User: The target is the bacterial UPF0102 protein D9O50_07870. Its site mixes nonpolar side chains with arginines and exposed backbone. How can a minibinder cover the greasy parts while satisfying the polar ones?

Target: MTECNDGGGAGSARRTSTARQVAGDGAEDRALAYLQQQGLRLCTRNFRCKAGEIDLIMNERVNAHDTLVFIEVRKRSSMRYGGAAGSVTPAKQARLIRAAHWYLARYRTMPPCRFDVIAFEREEMSWLKNAFAAA

Starting binder: MSPRIRELLDRAKEHAREKGMTRILRALEEAEREGRPALPVYLIKARSFQDEVDPEVWRLFQRMWRELR

In silico complex, binder last:
Amino acid sequence: MTECNDGGGAGSARRTSTARQVAGDGAEDRALAYLQQQGLRLCTRNFRCKAGEIDLIMNERVNAHDTLVFIEVRKRSSMRYGGAAGSVTPAKQARLIRAAHWYLARYRTMPPCRFDVIAFEREEMSWLKNAFAAA
Amino acid sequence: MSPRIRELLDRAKEHAREKGMTRILRALEEAEREGRPALPVYLIKARSFQDEVDPEVWRLFQRMWRELR
């Protein structure tokens, strides 16, 4: 599976994020670093299309099996609504899946994939794997 | 929805029902209700559940995907 070929911007994203670090968004950088430490490989960052945007697209390789992981990074008033994962409404889930479709259309055979959430609640970070299936 | 896609969808629903893949079956039924333009979205949603998917259901998903992606 060659999903990470489209992720050739990882080093470029880090270099360009110097200016964005001055602008003050560290949550996505922290999520990326954490997931890379967990063994995931970056394919594409800040994927944008007409249907929306996906914060991180990464590849998880377990026992020679690759899974394409679409990641939403959340840092909002989630404490008021039962946590960051609980704030991903069906409408937002559908939007993320539609954006994932734009990315996935390049594959003749749909690769194994899932949707994860990295949630920040004050100082704590949580990784919610397969977050849309918990419903 | 083309007759081929309808047939593939019907077969996938039948296998999902037989195998007790309730979330997969529900996603396929929702796709059917919303129509052809929504089907690729629901195929992705169903696949992303990471449930154990019957090989025949997965094969049928891939055939639909190739035509609709």

Reply: It needs side chains that fit closely enough to displace water, and partners for any polar groups it buries. All structures and binding effects here are computed, not measured. In this discussion, residues numbered up to 69 are the binder's and higher numbers are the target's. Each trial modifies the running best and is compared with it.

User: Binder Ser48 touches target Cys113 and Phe115, while Gln62 touches Thr109 and hydrogen-bonds to the Met110 backbone. Would S48F/Q62I strengthen the grip?

Reply: No, the predicted grip is far weaker, with no reliable bound arrangement. Crowding by phenylalanine or loss of the glutamine's hydrogen bond could be responsible.

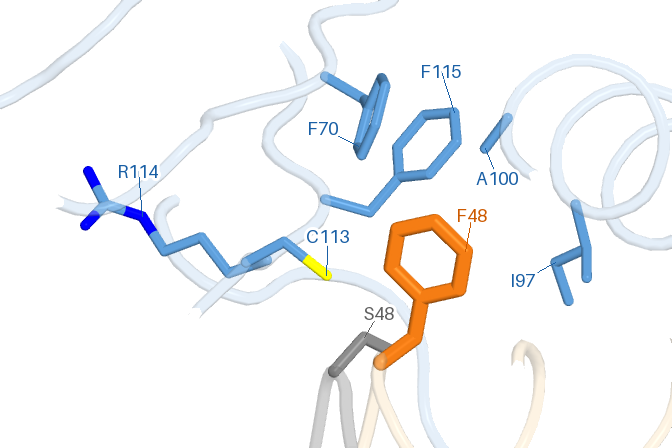
S48F near target Cys113 and Phe115, with the old side chain gray, the new orange and target residues blue. Each close-up shows one of several predicted models, with close polar atoms joined by dashes; the text goes by what most predictions agree on, which may be fewer bonds.

User: Phe49, in a binder loop, touches Ala133 and makes a backbone hydrogen bond to Asn130. How does F49Y change affinity?

Reply: It lowers predicted affinity. Tyrosine keeps Ala133 but loses the Asn130 bond, perhaps because its hydroxyl shifts the loop.

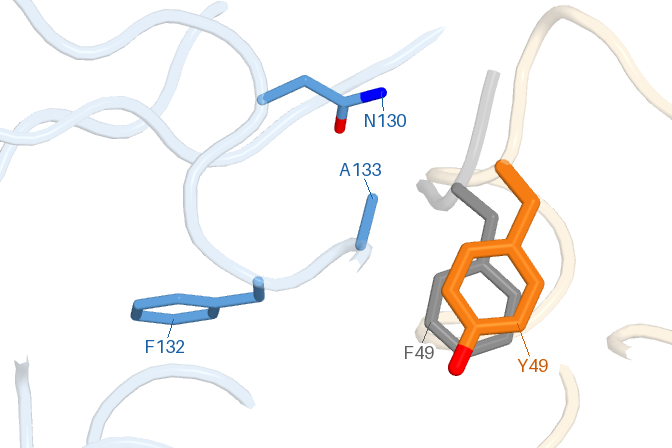
F49Y beside target Asn130, Phe132 and Ala133.

User: Arg47, on the binder's third helix, lies against Met110. Is binding enhanced by R47M?

Reply: No, modelled binding is diminished. Methionine still meets Met110, but Arg23 loses its hydrogen bond to Ala133 and Arg69 leaves Tyr107. The local contact doesn't explain these losses.

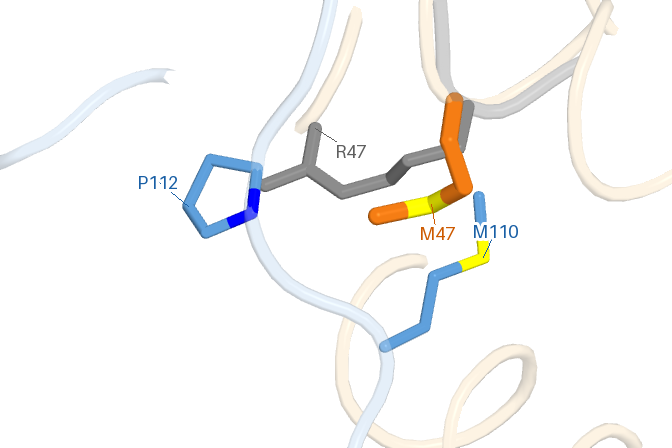
R47M beside target Met110 and Pro112.

User: Val41 touches Ile97 and Arg98, and Trp58 on the fourth helix touches Met110. Is V41L/W58F a stronger binder?

Reply: Yes, it is predicted to be stronger, and both substitutions carry forward. Leu41 additionally reaches His101, Phe58 has no steady contact, and Ile44 leaves Met110. The longer leucine may cover the target helix better, though either substitution could supply the gain.

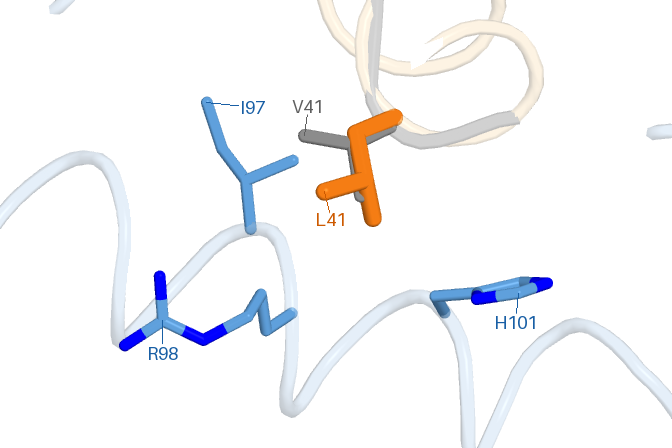
V41L against target Ile97, Arg98 and His101.

User: Lys45, on the third helix, rests on Ile97. After K45L, does the binder attach better?

Reply: No, it is expected to attach far less well, and no convincing complex emerges. Lysine may suit this spot by laying its carbon chain on Ile97 while its charge stays in water.

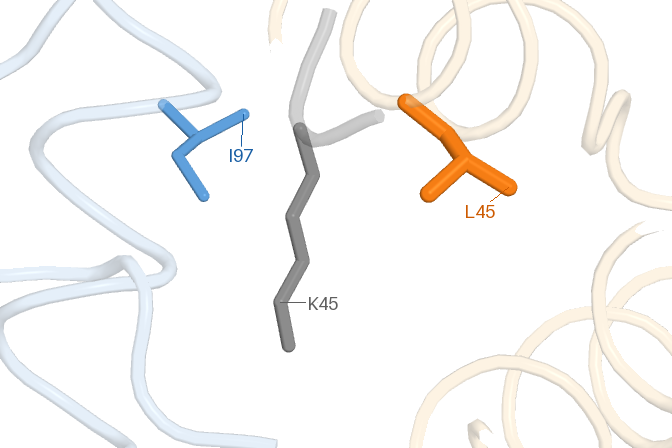
K45L, overlaid on the earlier design's pose, beside target Ile97.

User: Ile44 sits among Ile97, His101, Leu104 and Phe115, and Arg66 lies against the similarly charged Arg108. What happens to binding with I44T/R66K?

Reply: Computed binding drops sharply, leaving the binder's placement uncertain. A hydroxyl in a largely nonpolar pocket is a plausible cost, but R66K may contribute.

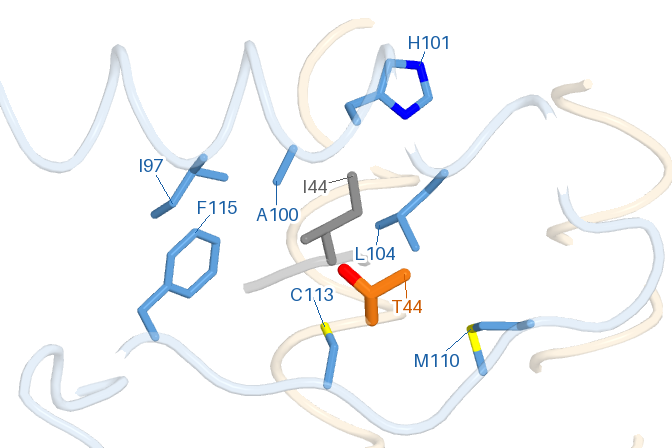
I44T among target Ile97, His101, Leu104 and Phe115.

User: Arg47 now touches Met110, Pro112 and Cys113. Would R47H tighten the grip?

Reply: No, it greatly weakens the predicted grip. Histidine hydrogen-bonds to the Met110 and Pro111 backbone but gives up Pro112 and Cys113, and the binder's bonds to Asn130 and Ala133 vanish. A short, rigid ring seems to fit less well than a flexible chain.

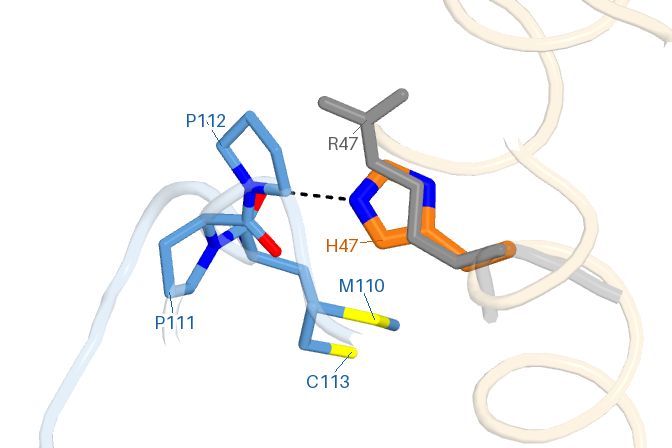
R47H beside target Met110, Pro111, Pro112 and Cys113.

User: Leu41 spans Ile97, Arg98 and His101, while Leu43 only grazes Met110. How does L41V/L43F affect affinity?

Reply: Predicted affinity falls steeply. Val41 keeps only Ile97, Phe43 stays peripheral, and contacts with Cys113 and Phe115 thin out. Shorter reach at 41 and extra bulk at 43 could both matter.

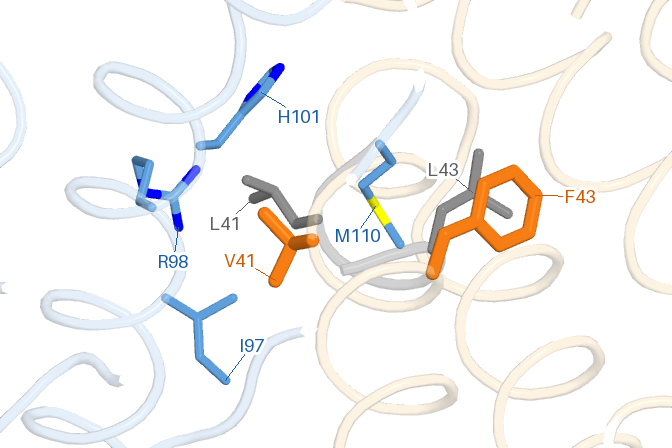
L41V/L43F with target Ile97, Arg98, His101 and Met110.

User: The binder's terminal Arg69 hydrogen-bonds to the Ala105 backbone and touches Tyr107 and Arg108. Does R69E enhance binding?

Reply: No, modelled binding is greatly diminished, with no dependable placement. An acid near Arg108 looks attractive, but glutamate cannot donate hydrogen bonds and may be repelled by backbone carbonyls at the end of the target helix.

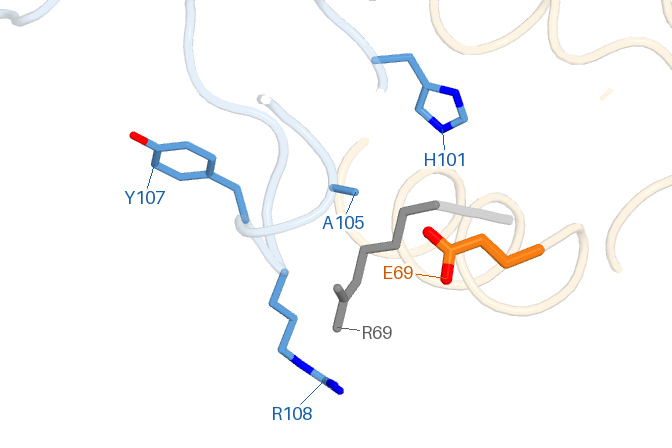
R69E, overlaid on the earlier design's pose, near target Ala105, Tyr107 and Arg108.

User: Arg47 still touches Met110, Pro112 and Cys113. Is R47M a stronger binder with V41L/W58F present?

Reply: Yes, it is computed to be stronger and becomes the running best. Methionine keeps all three contacts, Phe58 gains Pro112 and Ile44 regains Met110, although the Asn130 bond and some other contacts go. An uncharged, flexible chain plausibly suits this nonpolar patch, but its earlier loss suggests that it depends on the surrounding residues.

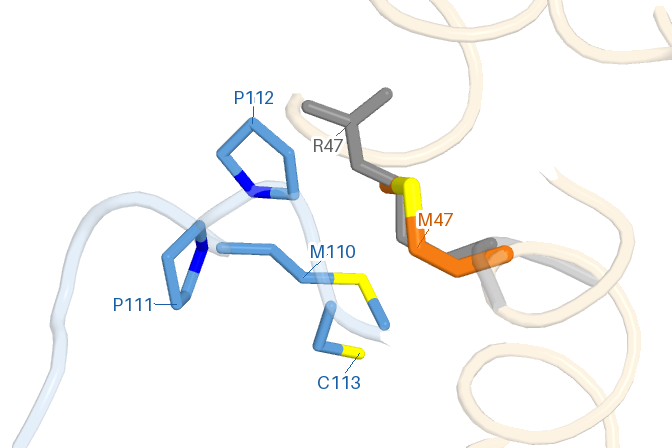
R47M against target Met110, Pro112 and Cys113.

User: Gln62, on the fourth helix, touches Thr109 and bonds to the Met110 backbone. Does the binder attach better after Q62N?

Reply: Yes, it is predicted to attach better, and Q62N is kept. Asparagine preserves both interactions and also nestles against Met110, while Gln50 gains Pro112 and Ile44 leaves Met110. The shorter amide may let the target loop sit closer.

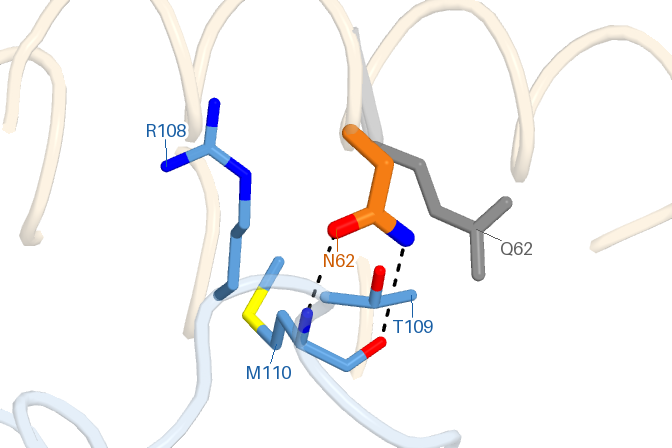
Q62N beside target Arg108, Thr109 and Met110.

User: Leu43 skims Met110 and Lys45 rests on Ile97. What happens with L43I/K45I?

Reply: Expected binding goes far down. Both isoleucines keep those contacts and hydrogen bonds appear elsewhere, but Met47 loses Pro112 and Cys113. Two side chains branching near the backbone may disturb the third helix.

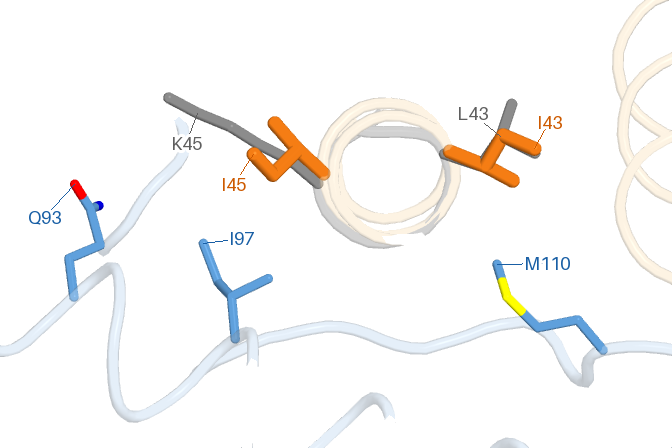
L43I/K45I with target Gln93, Ile97 and Met110.

User: Ile44 contacts Ile97, His101, Leu104 and Phe115. Would I44T alone strengthen the grip?

Reply: No, it weakens the modelled grip. Threonine loses Phe115, and Phe49 leaves Phe132. The pocket appears to prefer a fully nonpolar occupant.

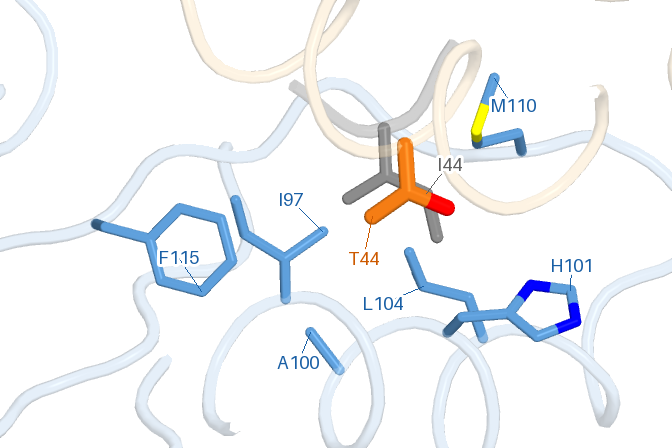
I44T with target Ile97, His101, Leu104 and Phe115.

User: Arg26, on the second helix, brushes Ala135, and Ile44 fills that same pocket. How does R26K/I44V change affinity?

Reply: Predicted affinity is about unchanged, so neither substitution is kept. Lys26 has no stable contact, while Val44 retains all four partners. Valine is about threonine's size, which suggests that polarity is threonine's problem.

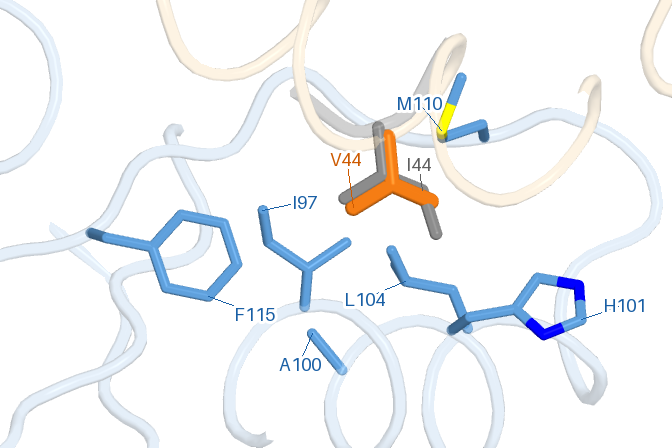
I44V among target Ile97, His101, Leu104 and Phe115.

User: Leu41 covers Ile97, Arg98 and His101, and Arg69 bonds to the backbone of Ala105 and Tyr107. Is binding enhanced by L41G/R69Y?

Reply: No, computed binding is much diminished, with no trustworthy complex. Glycine removes a contacting side chain and may loosen the helix, while tyrosine's share is unknown.

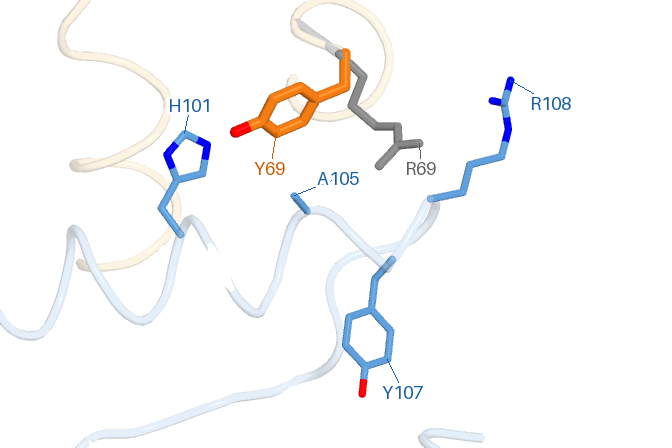
R69Y, overlaid on the earlier design's pose, near target Ala105, Tyr107 and Arg108.

User: Ile44 bridges the target helix and Phe115. Is I44Y a stronger binder?

Reply: No, it is predicted to be far weaker and finds no clear seat. Tyrosine is probably too large for a pocket that accepts isoleucine or valine.

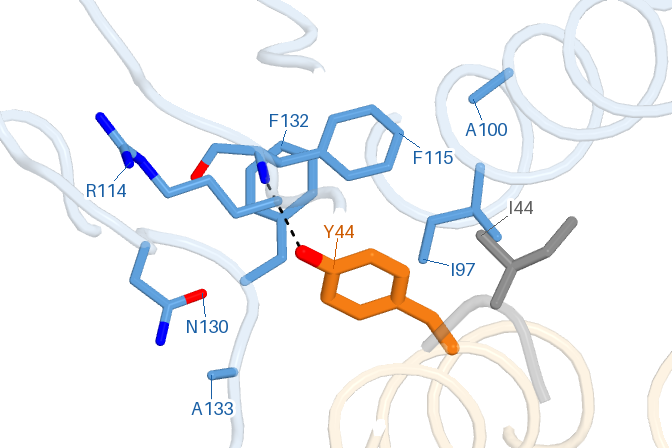
I44Y with target Ile97, Ala100, Phe115 and Phe132.

User: Lys45 touches Ile97, and Met47 covers Met110, Pro112 and Cys113. After K45V/M47A, is attachment better?

Reply: No, modelled attachment is far poorer and the bound arrangement is unresolved. Alanine probably cannot span methionine's patch, and valine may destabilize the helix.

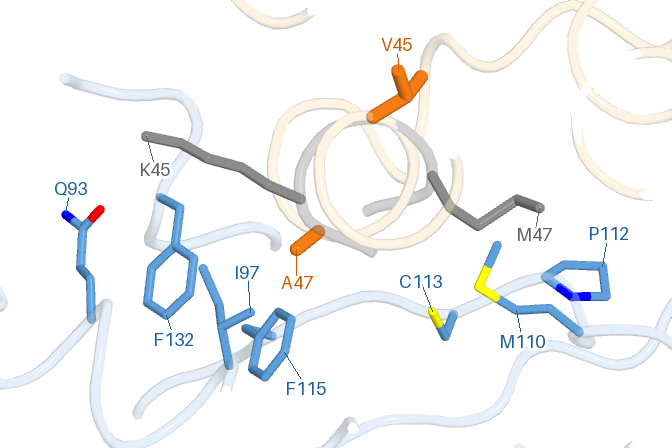
K45V/M47A, overlaid on the earlier design's pose, near target Ile97, Met110, Pro112 and Cys113.

User: Leu43 hardly reaches Met110, and Lys45 meets Ile97. What happens to binding with L43F/K45R?

Reply: It is expected to fall sharply. Arg45 keeps Ile97 and adds a hydrogen bond to Gln93, but Phe49 loses Phe132 and Gln50 trades Pro112 for Arg114. Phe43, still peripheral, features in two large losses, though it is never tested alone.

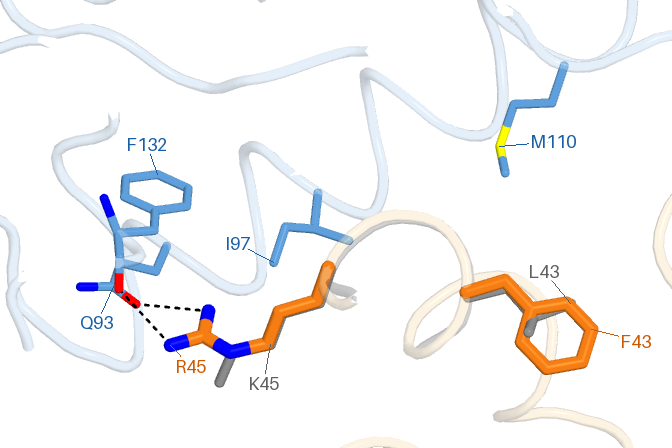
L43F/K45R with target Gln93, Ile97, Met110 and Phe132.

User: Arg69 bonds to the Ala105 and Tyr107 backbone, close to Arg108. Would R69M strengthen the grip?

Reply: No, predicted binding stays roughly where it was, and Arg69 remains. Methionine lies against Tyr107 and Arg108 without those bonds. Nonpolar contact and relief of charge repulsion may offset their loss.

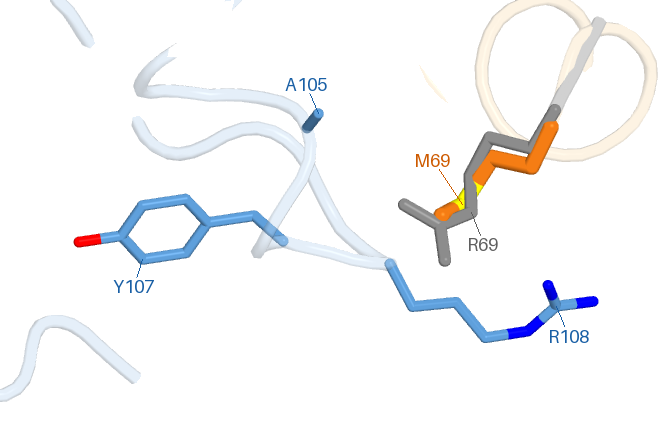
R69M beside target Ala105, Tyr107 and Arg108.

User: Which design is best overall?

Reply: The one carrying V41L/R47M/W58F/Q62N, which has a confidently modelled interface and is predicted to bind far better than the start.

Final binder: MSPRIRELLDRAKEHAREKGMTRILRALEEAEREGRPALPLYLIKAMSFQDEVDPEVFRLFNRMWRELR

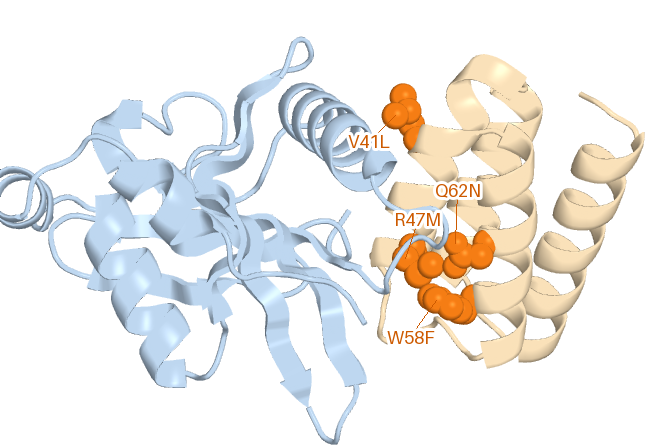
The final complex, with the target pale blue, the binder pale orange and the substituted side chains as orange spheres.

User: What does this target want from a binder?

Reply: The predictions favor well-fitted nonpolar side chains on the binder's third helix: Leu41 against target Ile97, Arg98 and His101, isoleucine or valine at 44 reaching Phe115, and Met47 across Met110, Pro112 and Cys113. Leu41 shares its credit with Phe58, and Met47 helps only once that pair is present.

Along the target loop, they favor a short amide at 62 bonding to the Met110 backbone. Binder Trp65 touches His101, Leu104 and Met110 and bonds to the Tyr107 backbone, though no trial varies it. Position 69 accepts a long, flexible arginine or methionine.

They disfavor polar or bulky residues at 44, leucine in place of Lys45, histidine at 47, tyrosine at 49 and glutamate at 69. Keeping Leu43 and Ser48 also looks prudent, on the evidence of paired substitutions only. Added hydrogen bonds do not rescue predicted binding when nonpolar contacts are lost along the way.